# Mutating a nanobody against a Kitasatospora RICIN domain protein

The target was a RICIN domain-containing protein from an unclassified Kitasatospora.

Target sequence: MSAKTTIVVRNYSDGTSLAAGEGGRLRSRDSTARPQTWILTEVDSFGDGVGICTFSSTASPGTCLQAAGVGAAVTHEAGDGESSAQLWVVEPGGETTIGAVGSRGAVLQGNGPDAPVTLVRARGTLNQRWILHAE

Starting nanobody, numbered sequentially along the chain, as is the target: QVQLVESGGGLVQAGGSLRLSCAASGSTFSIFLMGWYRQAPGKQRDFLAVILRSGKPFYADSVKGRFTISRDNAKNTAYLQMNSLKVEDTAVYYCAAFGPGSYLTDYWGQGTQVTVSS

All structures and binding outcomes here were predicted by computation, and none was measured.

1. The G99L mutant was predicted to bind more tightly than the starting nanobody. In CDR3, Gly99 had only grazed the target's Phe46 and Arg104, whereas leucine settled against Phe46, probably covering more of that hydrophobic ring. The binder's Arg53 also gained a salt bridge to target Asp44, while its Ser54 lost a backbone hydrogen bond there. This became the working design.

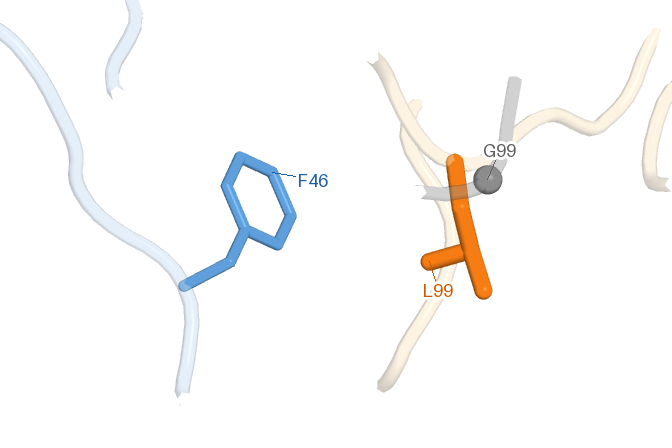
G99L beside target Phe46, with the old side chain in gray, the new one in orange and the target in blue. Dashes in these pictures mark polar contacts in a single prediction; the text counts only contacts that most of the models share.

2. With L33M in place, the binder appeared to match the working design in predicted affinity. Leu33, in CDR1, had touched the target's Phe46 and Ile52, and methionine kept only Ile52. A flexible hydrophobic side chain of similar size seemed an adequate substitute, but the mutation was not kept.

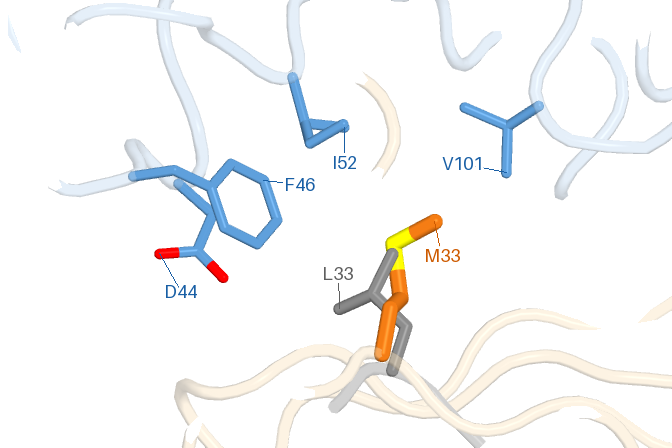
L33M with target Asp44, Phe46, Ile52 and Val101.

3. Introducing Y103W left the computed affinity about the same. Tyr103, in CDR3, had no consistent target contact, and tryptophan only brushed the target's Arg104 and Gly105. The position probably lay too far out for a larger ring to help, and tyrosine stayed.

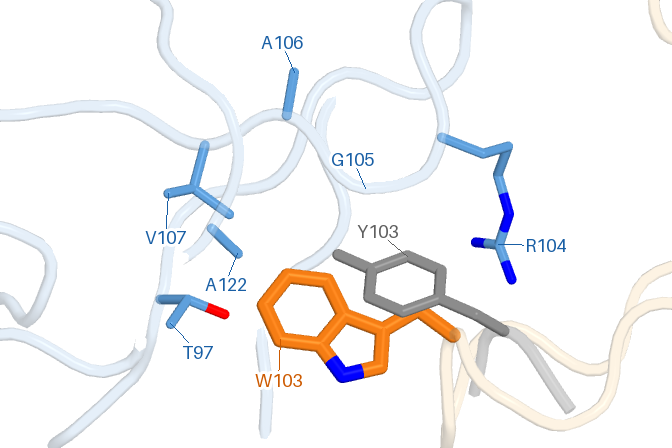
Y103W with target residues including Arg104 and Gly105.

4. As for D106R, predicted binding was far looser. Asp106, in CDR3, had formed a salt bridge with target Arg104, and the mutant could not be placed reliably on the target. Reversing the charge presumably turned an attraction into a repulsion between two arginines.

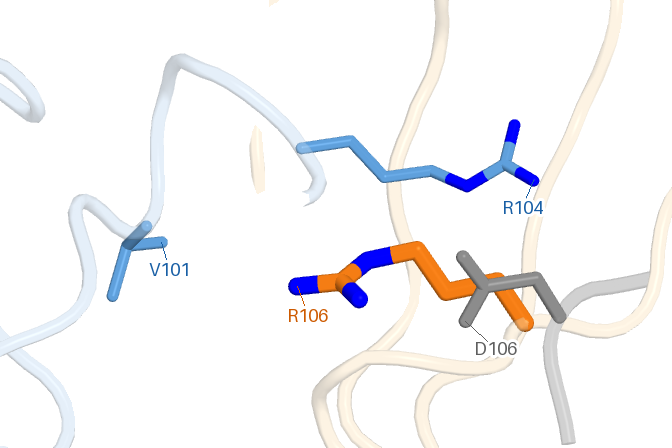
D106R with target Val101 and Arg104.

5. With R53N, the binder was predicted to underperform the working design. In CDR2, Arg53 had paired with the charge of target Asp44, hydrogen-bonded to the Ser45 backbone and lain against Phe46. Asparagine kept Phe46 and bonded to Asp44 through its backbone, but lost the salt bridge and the Ser45 bond. New hydrogen bonds from the binder's Ser54 to Asp44 apparently could not make up for arginine's reach and charge.

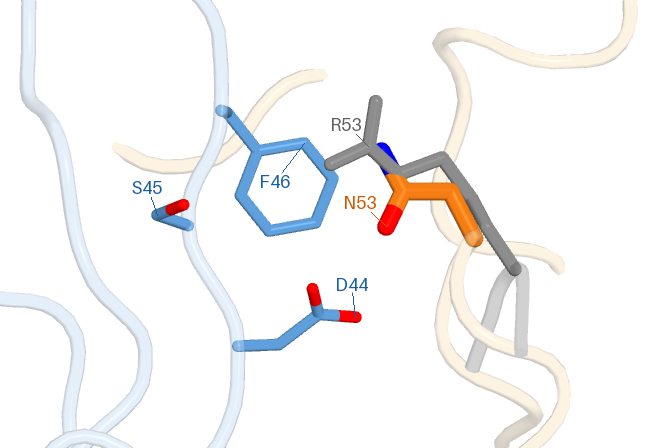
R53N with target Asp44, Ser45 and Phe46.

6. Introducing L33F/L99M/G101Q lowered the modelled affinity. Phe33 retained the target's Phe46 and Ile52, and Gln101 in CDR3 added a hydrogen bond to target Asp48 and contact with Val50. However, Met99 no longer rested on Phe46, and the binder's Arg53 lost its salt bridge. The losses may have outweighed the gains, though no single mutation could be blamed.

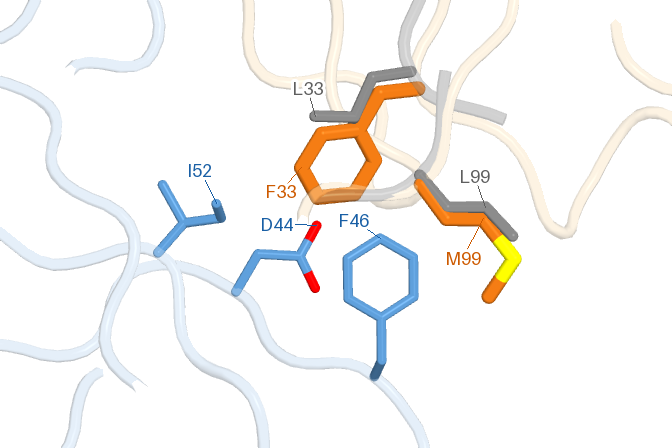
L33F/L99M with target Asp44, Phe46 and Ile52.

7. The R53G/L99S/P100L mutant was expected to bind far more loosely. All three original residues had touched target Phe46, and Pro100 in CDR3 had also met the target's Val50, Ile52 and Val89. No dependable model of the complex emerged. Stripping side chains from around Phe46 while removing proline's stiffness may have undone that patch.

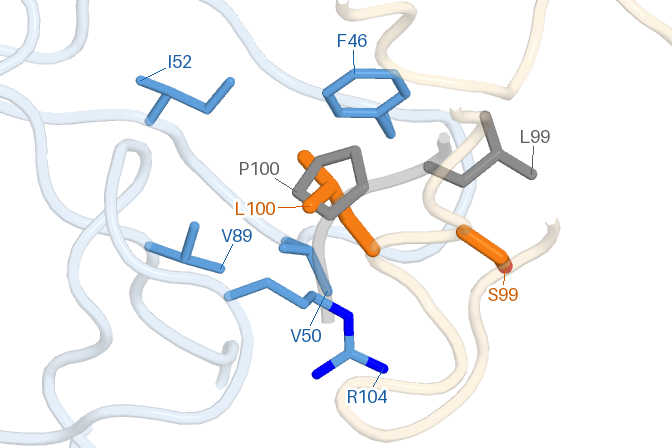
L99S/P100L with target Phe46, Val50, Ile52, Val89 and Arg104.

8. With R53Y in place, predicted binding fell far below the working design's. The mutant's position on the target was uncertain, leaving no new contacts to examine. Tyrosine could not have reproduced the salt bridge to target Asp44, and its rigid ring may have fitted poorly where flexible arginine had reached Ser45 and Phe46.

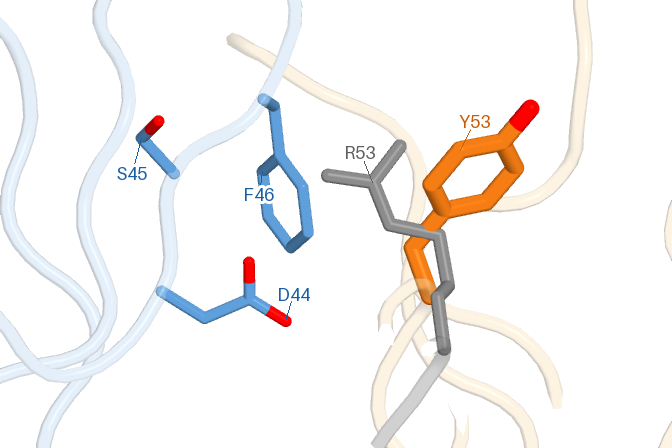
R53Y with target Asp44, Ser45 and Phe46.

9. Introducing L33D sharply lowered the computed affinity and left no trustworthy bound structure. Leucine had sat against the target's nonpolar Phe46 and Ile52, where burying a carboxylate would probably be costly. Given that methionine had been tolerated, this suggested that position 33 needed hydrophobic character more than one exact shape.

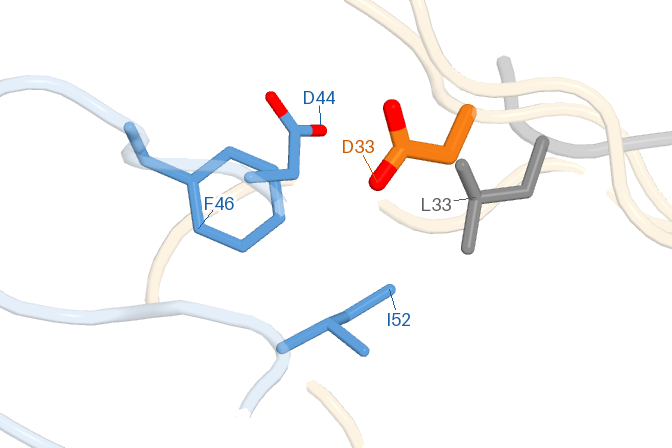
L33D with target Asp44, Phe46 and Ile52.

10. For F58K, the prediction was much looser binding. Phe58, in CDR2, had lain along the target loop from Gly81 to Ser84 and against Leu87. Although that loop includes the acidic Glu82, lysine yielded no convincing arrangement, suggesting that the site depended on a broad, flat ring.

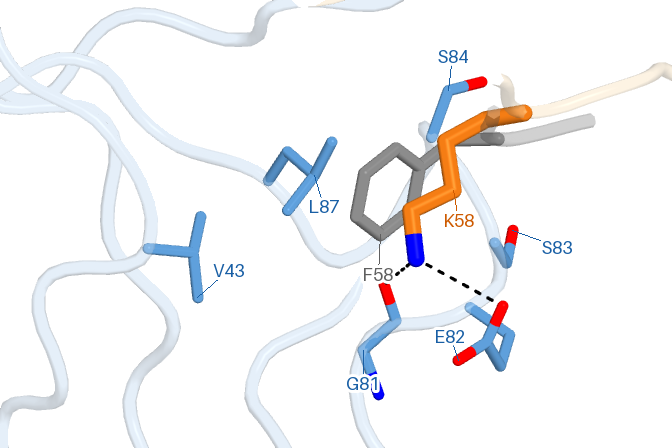
F58K with target Val43, Gly81 to Ser84 and Leu87.

11. With L33M/S54N/L99G in place, the binder was predicted to outbind the working design. Ser54, in CDR2, had lacked a steady partner, but Asn54 hydrogen-bonded to the backbone of target Val43, rested against Asp44 and bonded to it through its own backbone. Met33 touched target Val101 as well as Phe46 and Ile52. Gly99 gave up most of the Phe46 contact, and the binder's Arg53 lost its salt bridge. Asn54 was a plausible contributor, though it was never tested alone. All three mutations were carried forward.

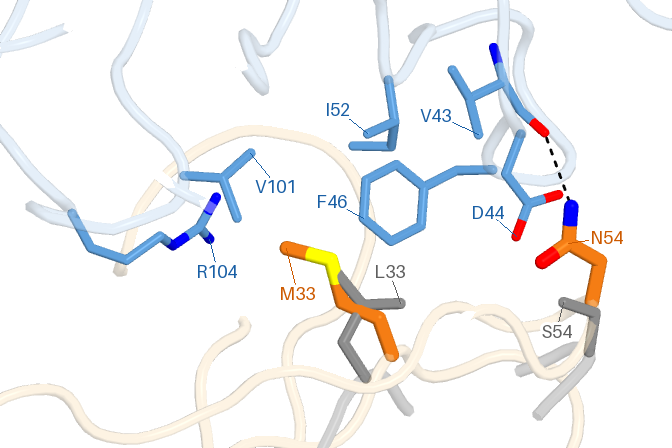
L33M/S54N with target residues including Val43, Asp44, Phe46, Ile52 and Val101.

12. Introducing N54M/F58L/F98Y greatly reduced the predicted affinity, and the complex could not be modelled with confidence. Methionine lacked the amide that had bonded to target Val43, leucine offered less surface to the target's Gly81 to Ser84 loop, and tyrosine added a hydroxyl where CDR3's Phe98 had met target Arg104. Any of these could have contributed.

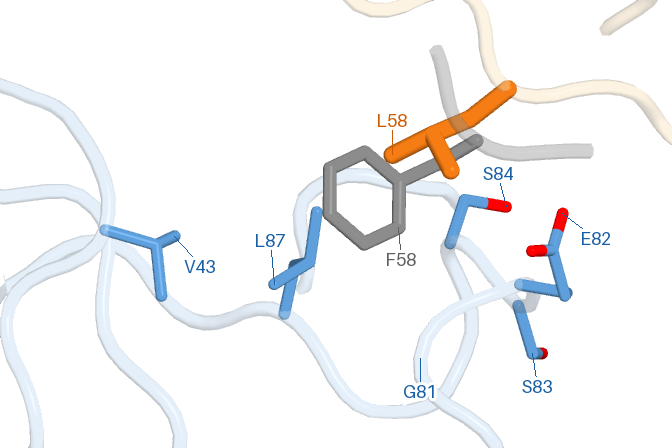
F58L with target Val43, Gly81 to Ser84 and Leu87.

13. The R53Y/F58W/P100L mutant was computed to bind far more loosely, again without a reliable placement. It altered two binder residues touching target Phe46 and enlarged the ring beside the target's Gly81 to Ser84 loop. R53Y alone had been very damaging earlier, so this result said little about tryptophan or leucine individually.

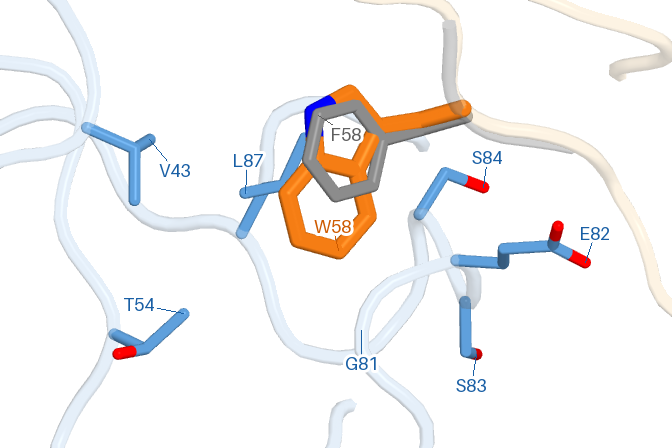
F58W with target residues including Gly81 to Ser84 and Leu87.

14. With F98L/G99Y, predicted binding far surpassed the working design's. Where glycine had made only glancing contact, Tyr99 lay against the target's Phe46 and Asp48 and hydrogen-bonded to the backbones of Gly47 and Asp48. Leu98 largely gave up phenylalanine's contact with target Arg104, while the binder's Pro100 reached target Val89. Tyrosine's ring and hydroxyl seemed well suited to an aromatic residue beside an exposed loop backbone, although the smaller Leu98 may also have helped. The pair entered the working design.

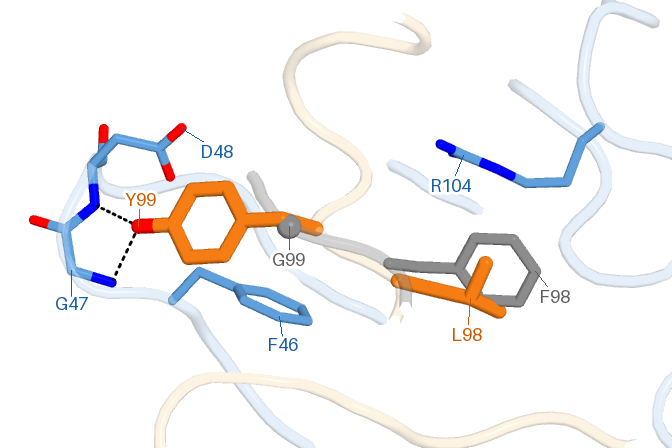
F98L/G99Y with target Phe46, Gly47, Asp48 and Arg104.

15. Introducing L52F/Y99F/P100S cut the modelled affinity steeply. In CDR2, Phe52 kept leucine's contacts and added target Leu87. Phe99 made backbone hydrogen bonds with the target's Gly47 and Asp48, and Ser100 bonded to Asp48 and Arg104. Yet binder positions 53, 99 and 100 all lost their packing against target Phe46, which the new polar contacts apparently could not replace.

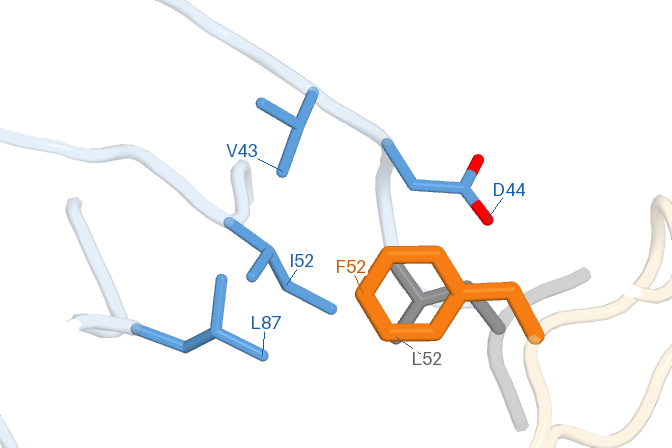
L52F with target Val43, Asp44, Ile52 and Leu87.

16. As for L52K, binding was predicted to be far weaker. The binder's Leu52 had nestled against the target's Val43, Asp44 and Ile52. Lysine formed a salt bridge with Asp44, bonded to the Ser45 backbone and touched Phe46, but the nanobody shifted. Its Met33 lost target Ile52, and its Arg53 lost hydrogen bonds to Asp44 and Ser45. The new charge pair seemed to come at the expense of the surrounding fit.

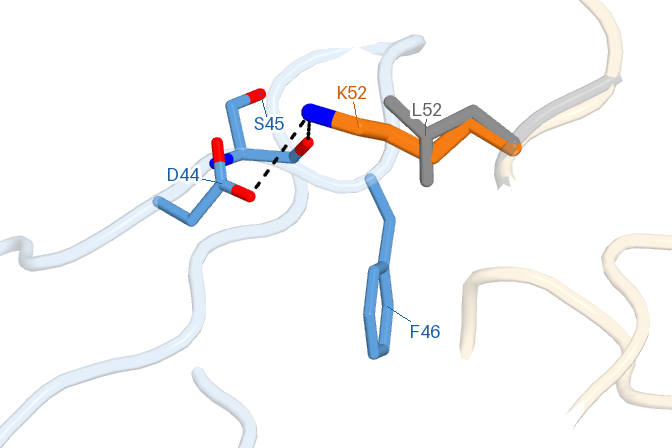
L52K with target Asp44, Ser45 and Phe46, the old binder superimposed on the new pose.

17. With F58Y/G101E/Y103I in place, the binder fell short of the working design in predicted affinity. Tyr58 kept the loop contacts but lost target Val43, and Ile103, like the tyrosine before it, found no steady partner. Glu101 brought a negative charge close to target Asp48, and the binder's Tyr99 stopped packing against that residue. Repulsion was a plausible cause, though it was not isolated.

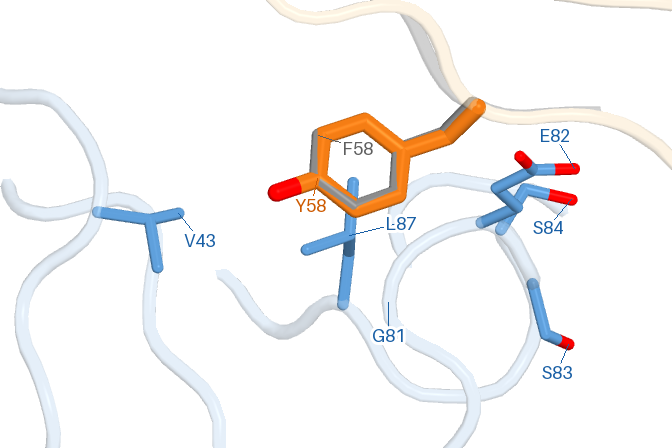
F58Y with target Val43, Gly81 to Ser84 and Leu87.

18. Introducing L98F/D106P lowered the expected affinity by a wide margin. Phe98 gained firmer contact with target Phe46, but Pro106 only skimmed target Arg104, where aspartate had made a salt bridge. CDR2 also lost contacts with the target's Val43, Phe46 and Ile52. As with D106R, the missing salt bridge was a likely factor, though proline may also have distorted CDR3 and Phe98 may have crowded its neighbours.

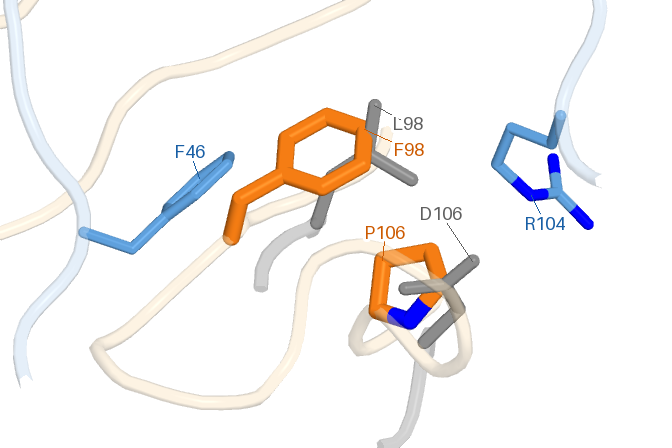
L98F/D106P with target Phe46 and Arg104.

The best design overall was mutant 14, which carried L33M/S54N/F98L/G99Y and was predicted to bind far better than the starting nanobody, with a confidently modelled interface.

Final sequence: QVQLVESGGGLVQAGGSLRLSCAASGSTFSIFMMGWYRQAPGKQRDFLAVILRNGKPFYADSVKGRFTISRDNAKNTAYLQMNSLKVEDTAVYYCAALYPGSYLTDYWGQGTQVTVSS

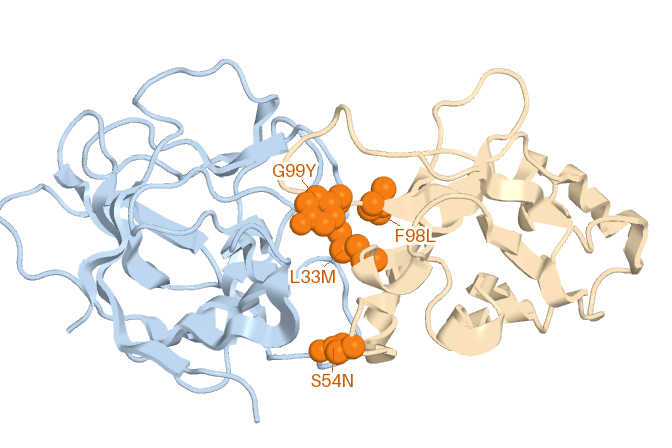
The final complex, with the target in pale blue, the binder in pale orange and the side chains of L33M/S54N/F98L/G99Y as orange spheres.

The predictions favored a binder that surrounded target Phe46, using a hydrophobic residue at position 33, arginine at 53, tyrosine at 99 and proline at 100. Tyr99, introduced together with Leu98, also hydrogen-bonded to the adjacent target loop. Along the target's Val43 and Asp44, the preferred combination was nonpolar Leu52 with hydrogen-bonding Asn54. Farther out, the binder's Phe58 covered the target's Gly81 to Ser84 loop and its Asp106 paired with target Arg104. The binder's Phe47, Tyr59 and Lys64 also held that loop region but were never varied.

The predictions disfavored charged replacements at binder positions 33, 52 and 58, any tested replacement of Arg53 or Asp106, and possibly an acidic residue near target Asp48. Extra hydrogen bonds or salt bridges did not rescue mutants that disturbed the hydrophobic fit around the target's Phe46 and Ile52.